# Side-chain choices for a minibinder against CbiX

A protein surface that mixes hydrocarbon side chains with charged ones poses an awkward problem: a binder gains by shielding the first kind from water, but pays for burying the second without a partner. The site considered here, on the cobalamin biosynthesis protein CbiX from Motilimonas, presented such a mixture across its helices and loops.

Target sequence: MKALLIAAHGSRNALANEELVNMTRAMVDESMLSQYDEVKAAFLELAQPSIEIAIAELIANGCHELVVLPYFLNSGVHVKKDIPGIIEKVETAYPELNIRLLTHIGASSEMKRLISDTAR

Starting minibinder, 93 residues: SENLSPRGREIEREFKKKLLAYAAVMLRNLRELDAEKKRKKEKLEEEGGSEEEFEELAAEIARKTVAIMSAFDRKARPLNAKFRRLLEKAELQ

Predicted structure:
């Protein structure tokens, strides 16, 4: 089973967290992420599930391949340290899981086009 | 799994039941740890905790996370190996 984890910081504003969850669900319903058997949103802080809990749930469901996408516009300490640190700990604790950490979404080669199109 | 013999399906059902029991323990313990982390972090914030104190909390939580997930791996890995062996034997007959 192959899964995608969209990892965000989390917000005290529950509506902000719900926006990400709802967008993720909508993309799955529209078959935009069909290469994945499961897609989950998860949070470093302030919202559930935590990244560790989401990964454990995927492992429990038989996940062997996990792709992690940091949902951040900029590379700060969360992108450079916190998320990689969590992944290293999971790899140490459960070596059967193949984890691929992607570059954060803000560093995507498509970001310039997205900004231009949105600002049109 | 849909292509399995009746004996193979029985073996798969028993395997999934045991794996689910191990996973339930891991998930419960991780949820409890997440609540502990939240409570301790809030207390440090209220008390004006130092950077060193936040780092010590993070290290404690990390060690406990690894321990909980490794405990699941130690039970799940031999179970997977046994299941594969039993299933292969059942499907050859």
């Amino acid at each position: 089973m192959k899964a995608l984890l969209i990892a965000a910081h989390g917000s005290r504003n529950a509506l902000a967290n719900e926006e990400l969850v709802n967008m993720t669900r909508a993309m799955v319903d529209e078959s935009m992420l069909s290469q994945y058997d499961e897609v989950k949103a998860a949070f470093l802080e302030l919202a559930q599930p935590s990244i560790e809990i989401a990964i454990a749930e995927l492992i429990a469901n038989g996940c062997h391949e996990l792709v992690v996408l940091p949902y951040f516009l900029n590379s700060g300490v969360h992108v450079k340290k916190d998320i990689p640190g969590i992944i290293e700990k999971v790899e140490t604790a459960y070596p059967e899981l193949n984890i691929r950490l992607l570059t954060h979404i803000g560093a995507s080669s498509e970001m310039k086009r997205l900004i231009s199109d949105t600002a049109r | 799994s849909e292509n399995l013999s009746p004996r193979g399906r029985e073996i798969e059902r028993e395997f999934k039941k045991k794996l689910l029991a191990y996973a339930a323990v891991m998930l419960r313990n991780l949820r409890e740890l997440d609540a502990e982390k939240k409570r301790k972090k809030e207390k440090l914030e209220e008390e004006g905790g130092s950077e060193e104190e936040f780092e010590e909390l993070a290290a404690e939580i990390a060690r406990k996370t690894v321990a909980i997930m490794s405990a699941f791996d130690r039970k799940a890995r031999p179970l997977n190996a046994k299941f594969r062996r039993l299933l292969e034997k059942a499907e050859l007959q």

Every structure, and every gain, loss or tie, was a computational estimate rather than a measurement. Each candidate was built from and compared with the baseline, meaning the best design up to that point. The first baseline was the starting binder, which could not be placed on the target with confidence.

## 1. D34Q/F72L/D73L

When D34Q/F72L/D73L was assessed, the binder was predicted to underperform the baseline. The replacements removed an acid from the binder's helix 1 and put leucines in place of a ring and another acid on helix 2. Neither design had a reliable pose, so contacts could not explain the decline, and the candidate was dropped.

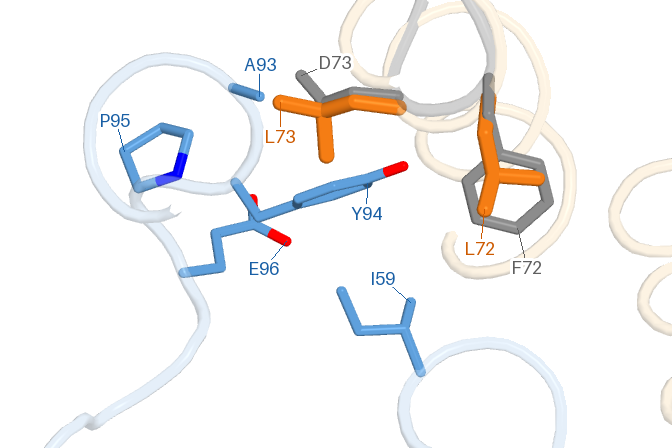
Binder replacements F72L and D73L near target Ile59, Ala93, Tyr94, Pro95 and Glu96, with old side chains gray, new ones orange and target residues blue. Each close-up shows one of several predicted models, with close polar atoms joined by dashes; the text counts only contacts that most of the models share.

## 2. V66I

The binder bearing V66I also fell below the baseline in the predictions. Isoleucine lengthened a branched side chain on helix 2 by one carbon, but the binding mode stayed uncertain and offered no explanation. Val66 was retained.

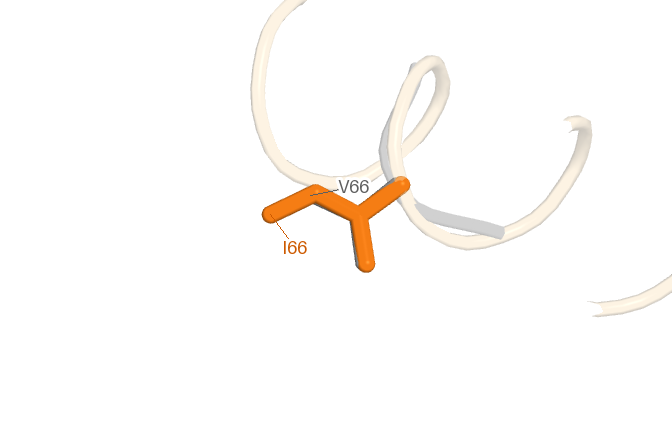
V66I, with the old binder laid onto the new pose and no target residue close enough to draw.

## 3. M69F

For M69F, the computed verdict was strongly stabilizing for binding. Where the methionine version had no dependable placement, Phe69 on helix 2 now nestled against target Glu52, Ile55, Ala56, Ile59 and Val90, a mostly nonpolar patch on the target's helices. A broad, rigid ring probably filled this space better than a slender, flexible methionine, and had less freedom to lose on binding. This candidate became the baseline.

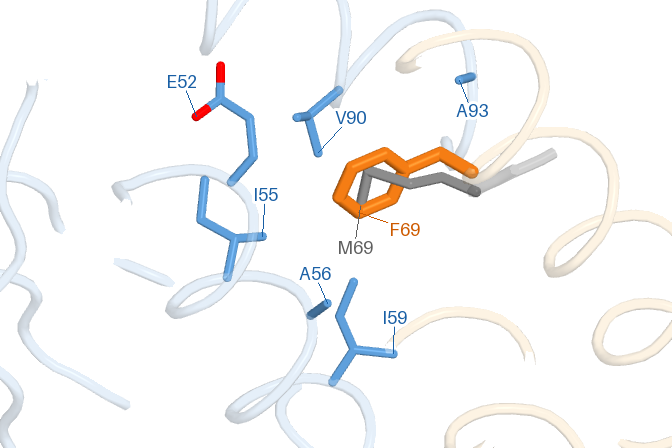
M69F among target Glu52, Ile55, Ala56, Ile59, Val90 and Ala93.

## 4. L27I/D34E/A62G

On assessment of L27I/D34E/A62G, the binder was predicted to outperform the baseline. On helix 1, Ile27 lay against target Ala56 and Glu57, as leucine had. Glu34 preserved the aspartate's hydrogen bond to target Ser50, but gave up contact with Ile53 and came near the like-charged Glu52. On helix 2, Gly62 only grazed target Lys89, where alanine had rested against it.

Elsewhere, binder Leu30 and Arg31 picked up packing against target Ile53, while binder Arg84 lost its salt bridge to target Glu96. Better coverage of Ile53 may have outweighed the losses, though no single replacement could be credited. All three were carried forward.

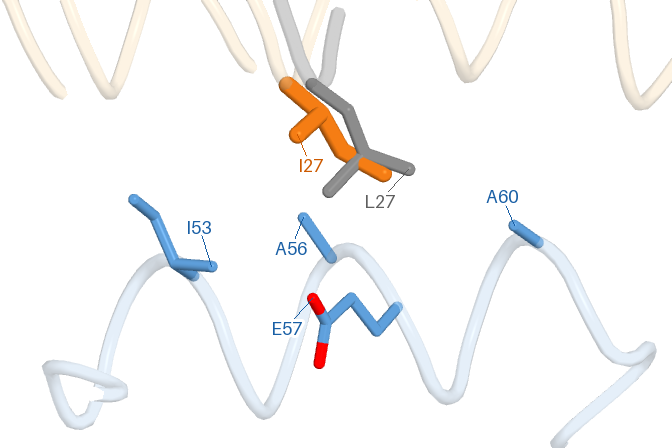
L27I beside target Ile53, Ala56, Glu57 and Ala60.

## 5. A23R

The binder carrying A23R was predicted to fall far short of the baseline. Ala23 on helix 1 had sat directly against target Ala60, and with arginine there the complex could no longer be modelled confidently. Two facing alanines let helices approach closely, which likely left no room for a long, charged side chain. Ala23 stayed.

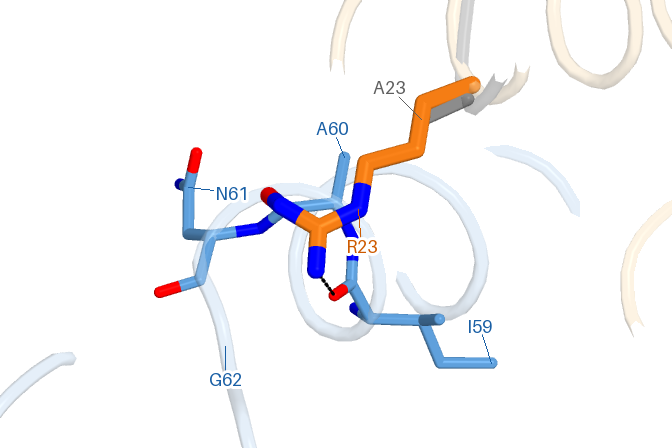
A23R near target Ile59, Ala60, Asn61 and Gly62.

## 6. E34L/F69K/R77W

The change E34L/F69K/R77W came out as strongly destabilizing for predicted binding. In the baseline, binder Glu34 had hydrogen-bonded to target Ser50, Phe69 had covered the nonpolar patch, and Arg77 on helix 2 had formed a salt bridge with target Glu96. The candidate had no trustworthy pose and was discarded. Placing lysine's charge among hydrocarbons was a plausible cause, but the two polar interactions were removed at the same time.

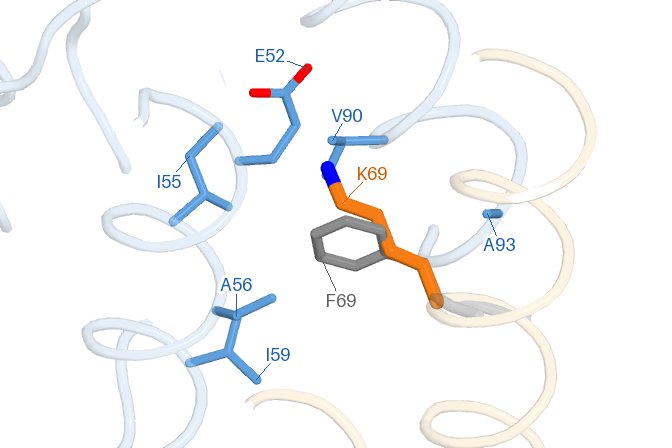
F69K, with the variant laid onto the earlier pose, among target Glu52, Ile55, Ala56, Ile59 and Val90.

## 7. E12Q

When E12Q was evaluated, the binder was predicted to perform like the baseline. Neither glutamate nor glutamine at this helix 1 position made a persistent target contact, so the charge presumably mattered little to the interface. The replacement was not kept.

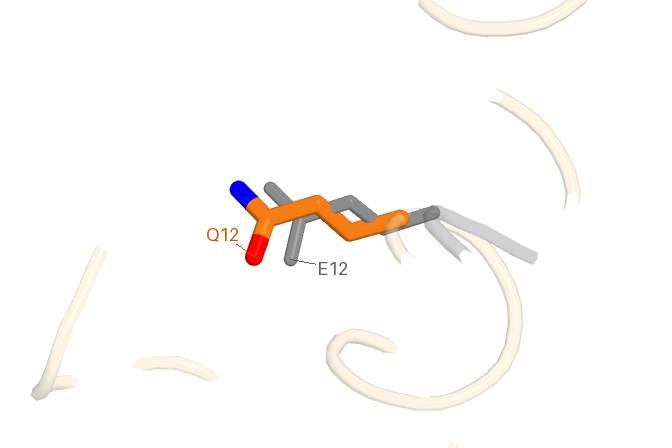
E12Q, with no target residue near enough to be shown.

## 8. F69Y

The binder bearing F69Y underperformed the baseline by a wide computed margin. Phe69 had contacted target Ile55, Ala56, Ile59 and Val90, whereas the tyrosine version could not be placed reliably. Tyrosine differs by just a hydroxyl, which needs both space and a hydrogen-bond partner, and these nonpolar side chains probably offered neither. Phe69 remained.

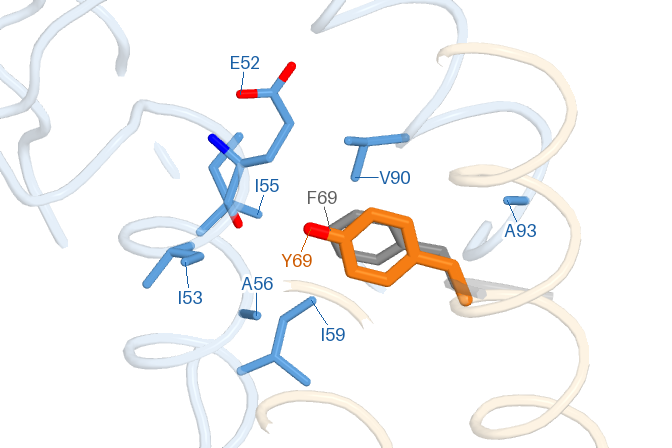
F69Y, superposed on the earlier pose, with target residues including Ile55, Ala56, Ile59 and Val90.

## 9. E2R

For E2R, the predicted effect on binding was neutral. This binder loop position had no lasting contact with the target under either charge. Elsewhere, binder Arg84 regained its salt bridge to target Glu96 and binder Arg31 lost its packing on target Ile53, shifts that may have cancelled or simply been minor. The baseline was unchanged.

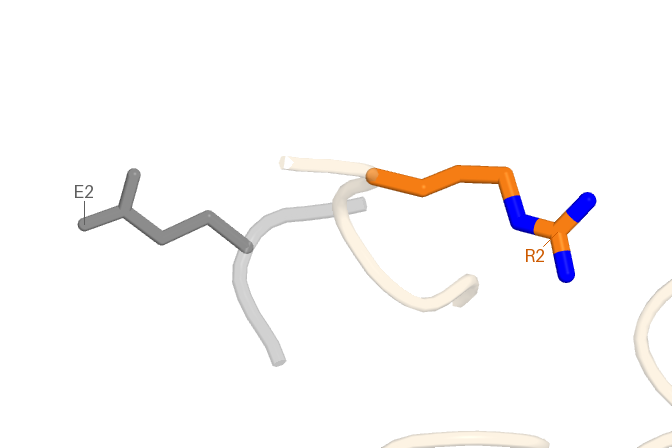
E2R, with the old binder laid onto the new pose and no target residue within drawing range.

## 10. L19F

Assessment of L19F gave a binder predicted to outperform the baseline. Leu19 on helix 1 had only brushed target Ile59, while Phe19 pressed against both Ile59 and Ala60. The larger side chain seemed to close a gap and extend the nonpolar interface beside the patch held by binder Phe69. This candidate became the baseline.

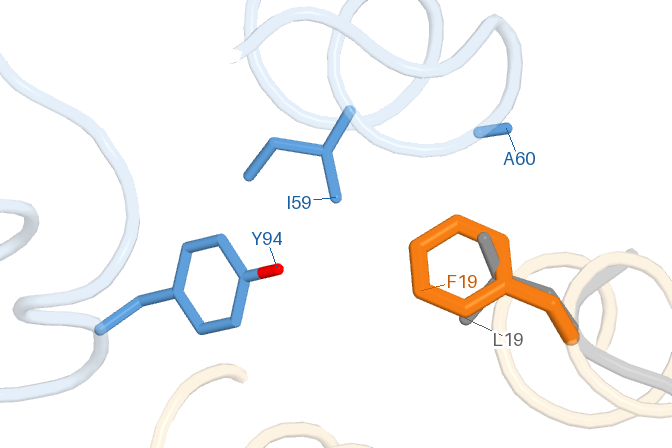
L19F beside target Ile59, Ala60 and Tyr94.

## 11. F69N

The binder with F69N trailed far behind the baseline in the predictions. The ring's contacts with target Ile55, Ala56, Ile59 and Val90 gave way to an uncertain binding mode. Asparagine is short and polar, so it likely covered little of the patch and found nothing there to satisfy its amide. It was rejected.

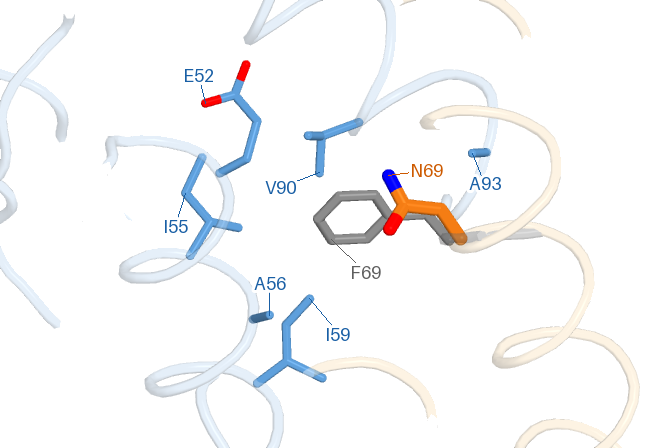
F69N, overlaid on the earlier pose, among target Glu52, Ile55, Ala56, Ile59 and Val90.

## 12. G62D/S70L/D73I

The computed verdict on G62D/S70L/D73I was strongly destabilizing for binding. Locally, these helix 2 replacements looked attractive. Asp62 gained packing and a salt bridge with target Lys89, which glycine had hardly reached. Leu70 made fuller contact with target Ala93 than serine had, and Ile73 lay against target Tyr94 like the aspartate before it.

However, binder Lys41 lost its salt bridge to target Glu45, and binder Phe72 came away from target Tyr94. The added bulk may have shifted how the binder sat, though the contacts did not clearly account for so large a drop or single out one replacement. None was kept.

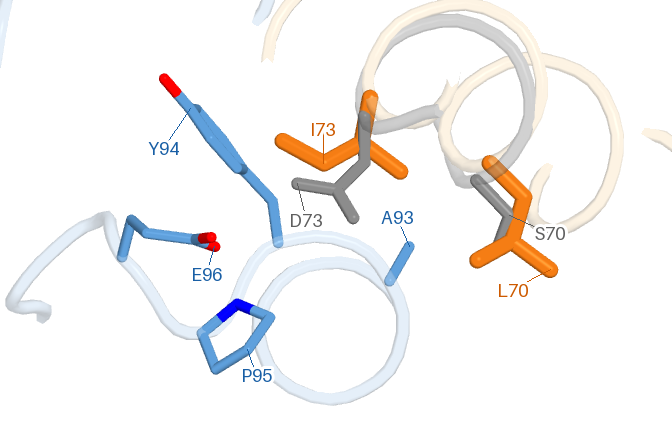
S70L and D73I near target Ala93, Tyr94, Pro95 and Glu96.

## 13. R77I

When R77I was assessed, the binder was predicted to underperform the baseline. In this baseline, Arg77 only skimmed target Pro95 and Glu96. Isoleucine made no consistent contact, and binder Asp73 now lay close to the like-charged target Glu96. Arginine may have been offsetting the repulsion between those acids, and it was retained.

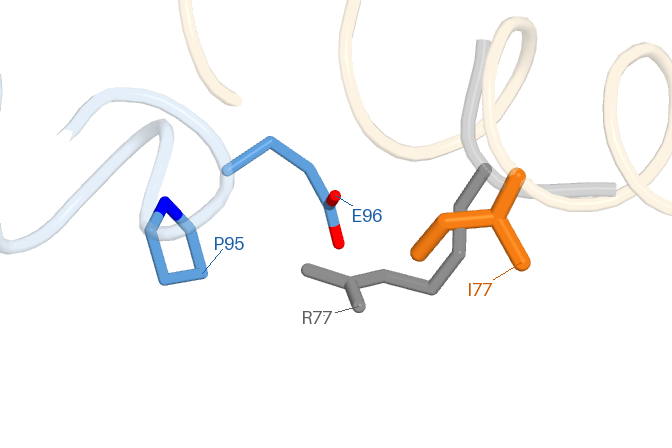
R77I near target Pro95 and Glu96.

## 14. K41R

The binder bearing K41R was predicted to roughly match the baseline. Lys41 on helix 1 had formed a salt bridge with target Glu45, whereas arginine found no regular partner. The tie suggested that this ion pair contributed little, as is common when water competes for the charges. Lys41 stayed.

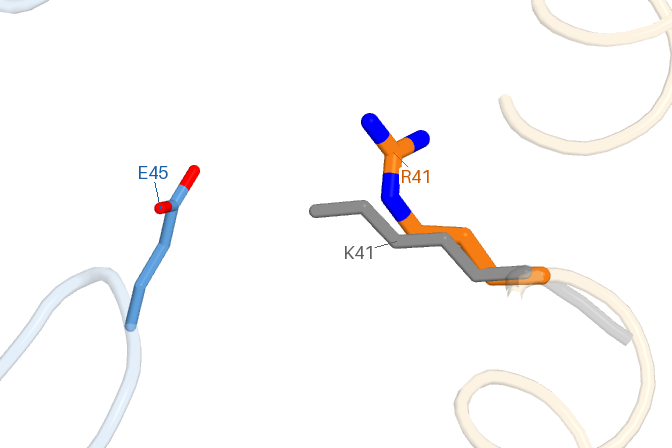
K41R near target Glu45.

## 15. E34T/F69R/D73V

For E34T/F69R/D73V, the modelled result was a large destabilization of binding. Binder Glu34 had hydrogen-bonded to target Ser50, Phe69 had occupied the nonpolar patch, and Asp73 had leaned on target Tyr94. No convincing pose remained afterwards, and the candidate was dropped. Arginine probably suited the patch poorly, although its effect could not be separated from the other two replacements.

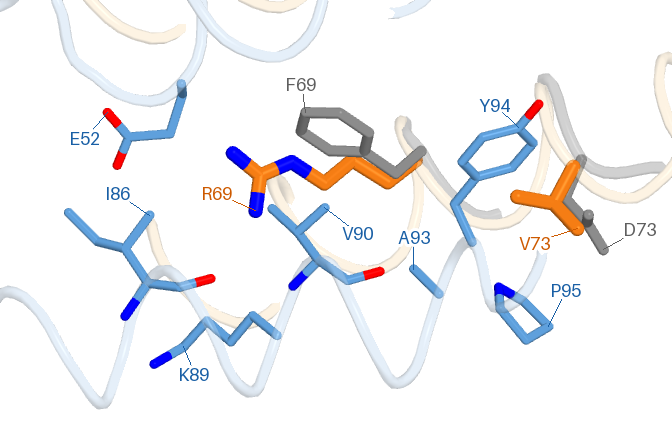
F69R and D73V, laid onto the earlier pose, with target Glu52, Ile86, Lys89, Val90, Ala93, Tyr94 and Pro95.

## 16. F69V

On evaluation of F69V, the binder was predicted to perform far below the baseline. With valine replacing the ring that had spanned target Ile55, Ala56, Ile59 and Val90, the placement became unreliable. Being nonpolar was apparently not enough, since valine likely lacked the reach to fill the patch. Phe69 was kept.

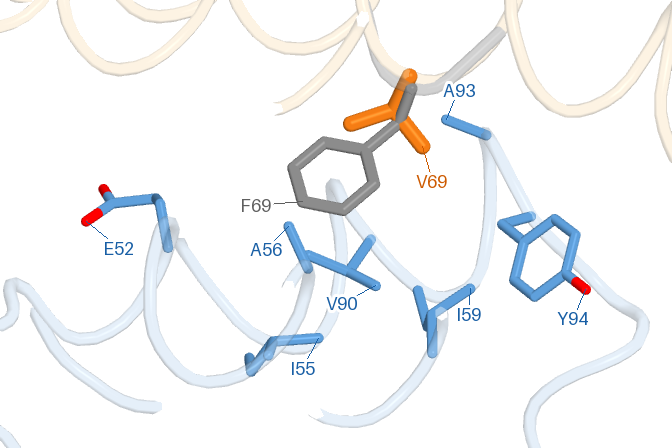
F69V, superposed on the earlier pose, with target residues including Ile55, Ala56, Ile59, Val90 and Tyr94.

## What the target asked of a binder

The best design overall was candidate 10, which carried L19F/L27I/D34E/A62G/M69F. It ranked far above the start and had a confidently predicted interface.

Final sequence: SENLSPRGREIEREFKKKFLAYAAVMIRNLRELEAEKKRKKEKLEEEGGSEEEFEELAAEIGRKTVAIFSAFDRKARPLNAKFRRLLEKAELQ

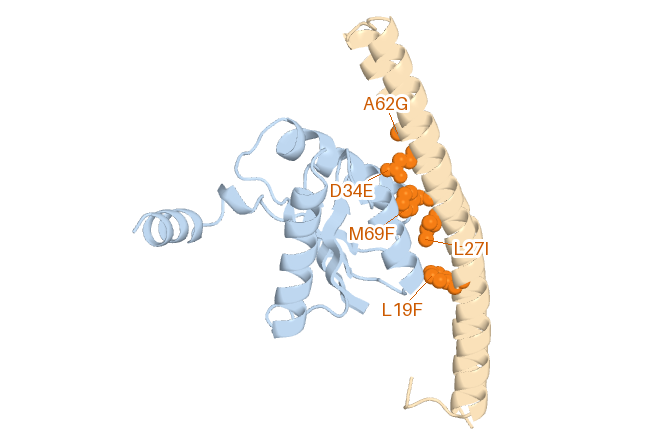
The whole final complex, with the target pale blue, the binder pale orange and side chains that differ from the start as orange spheres.

Above all, the predictions favored phenylalanine at binder position 69, set against target Ile55, Ala56, Ile59 and Val90. They also favored a second phenylalanine at 19, reaching target Ile59 and Ala60, and alanine over arginine at 23, facing Ala60. Binder Leu20, Met26, Ile27 and Leu30 extended the packing along target residues 53 to 60, while binder Val66 met target Lys89, and binder Phe72 and Asp73 met target Tyr94.

Around that core, binder Arg31, Glu34 and Lys41 paired with target Glu57, Ser50 and Glu45 respectively, though the last pair appeared dispensable. Arginine was preferred to isoleucine at binder position 77, near target Glu96. The predictions argued against smaller, more flexible or more polar side chains at 69, even tyrosine, against charged bulk at 23, and against adding local contacts on helix 2 at the expense of the fit elsewhere.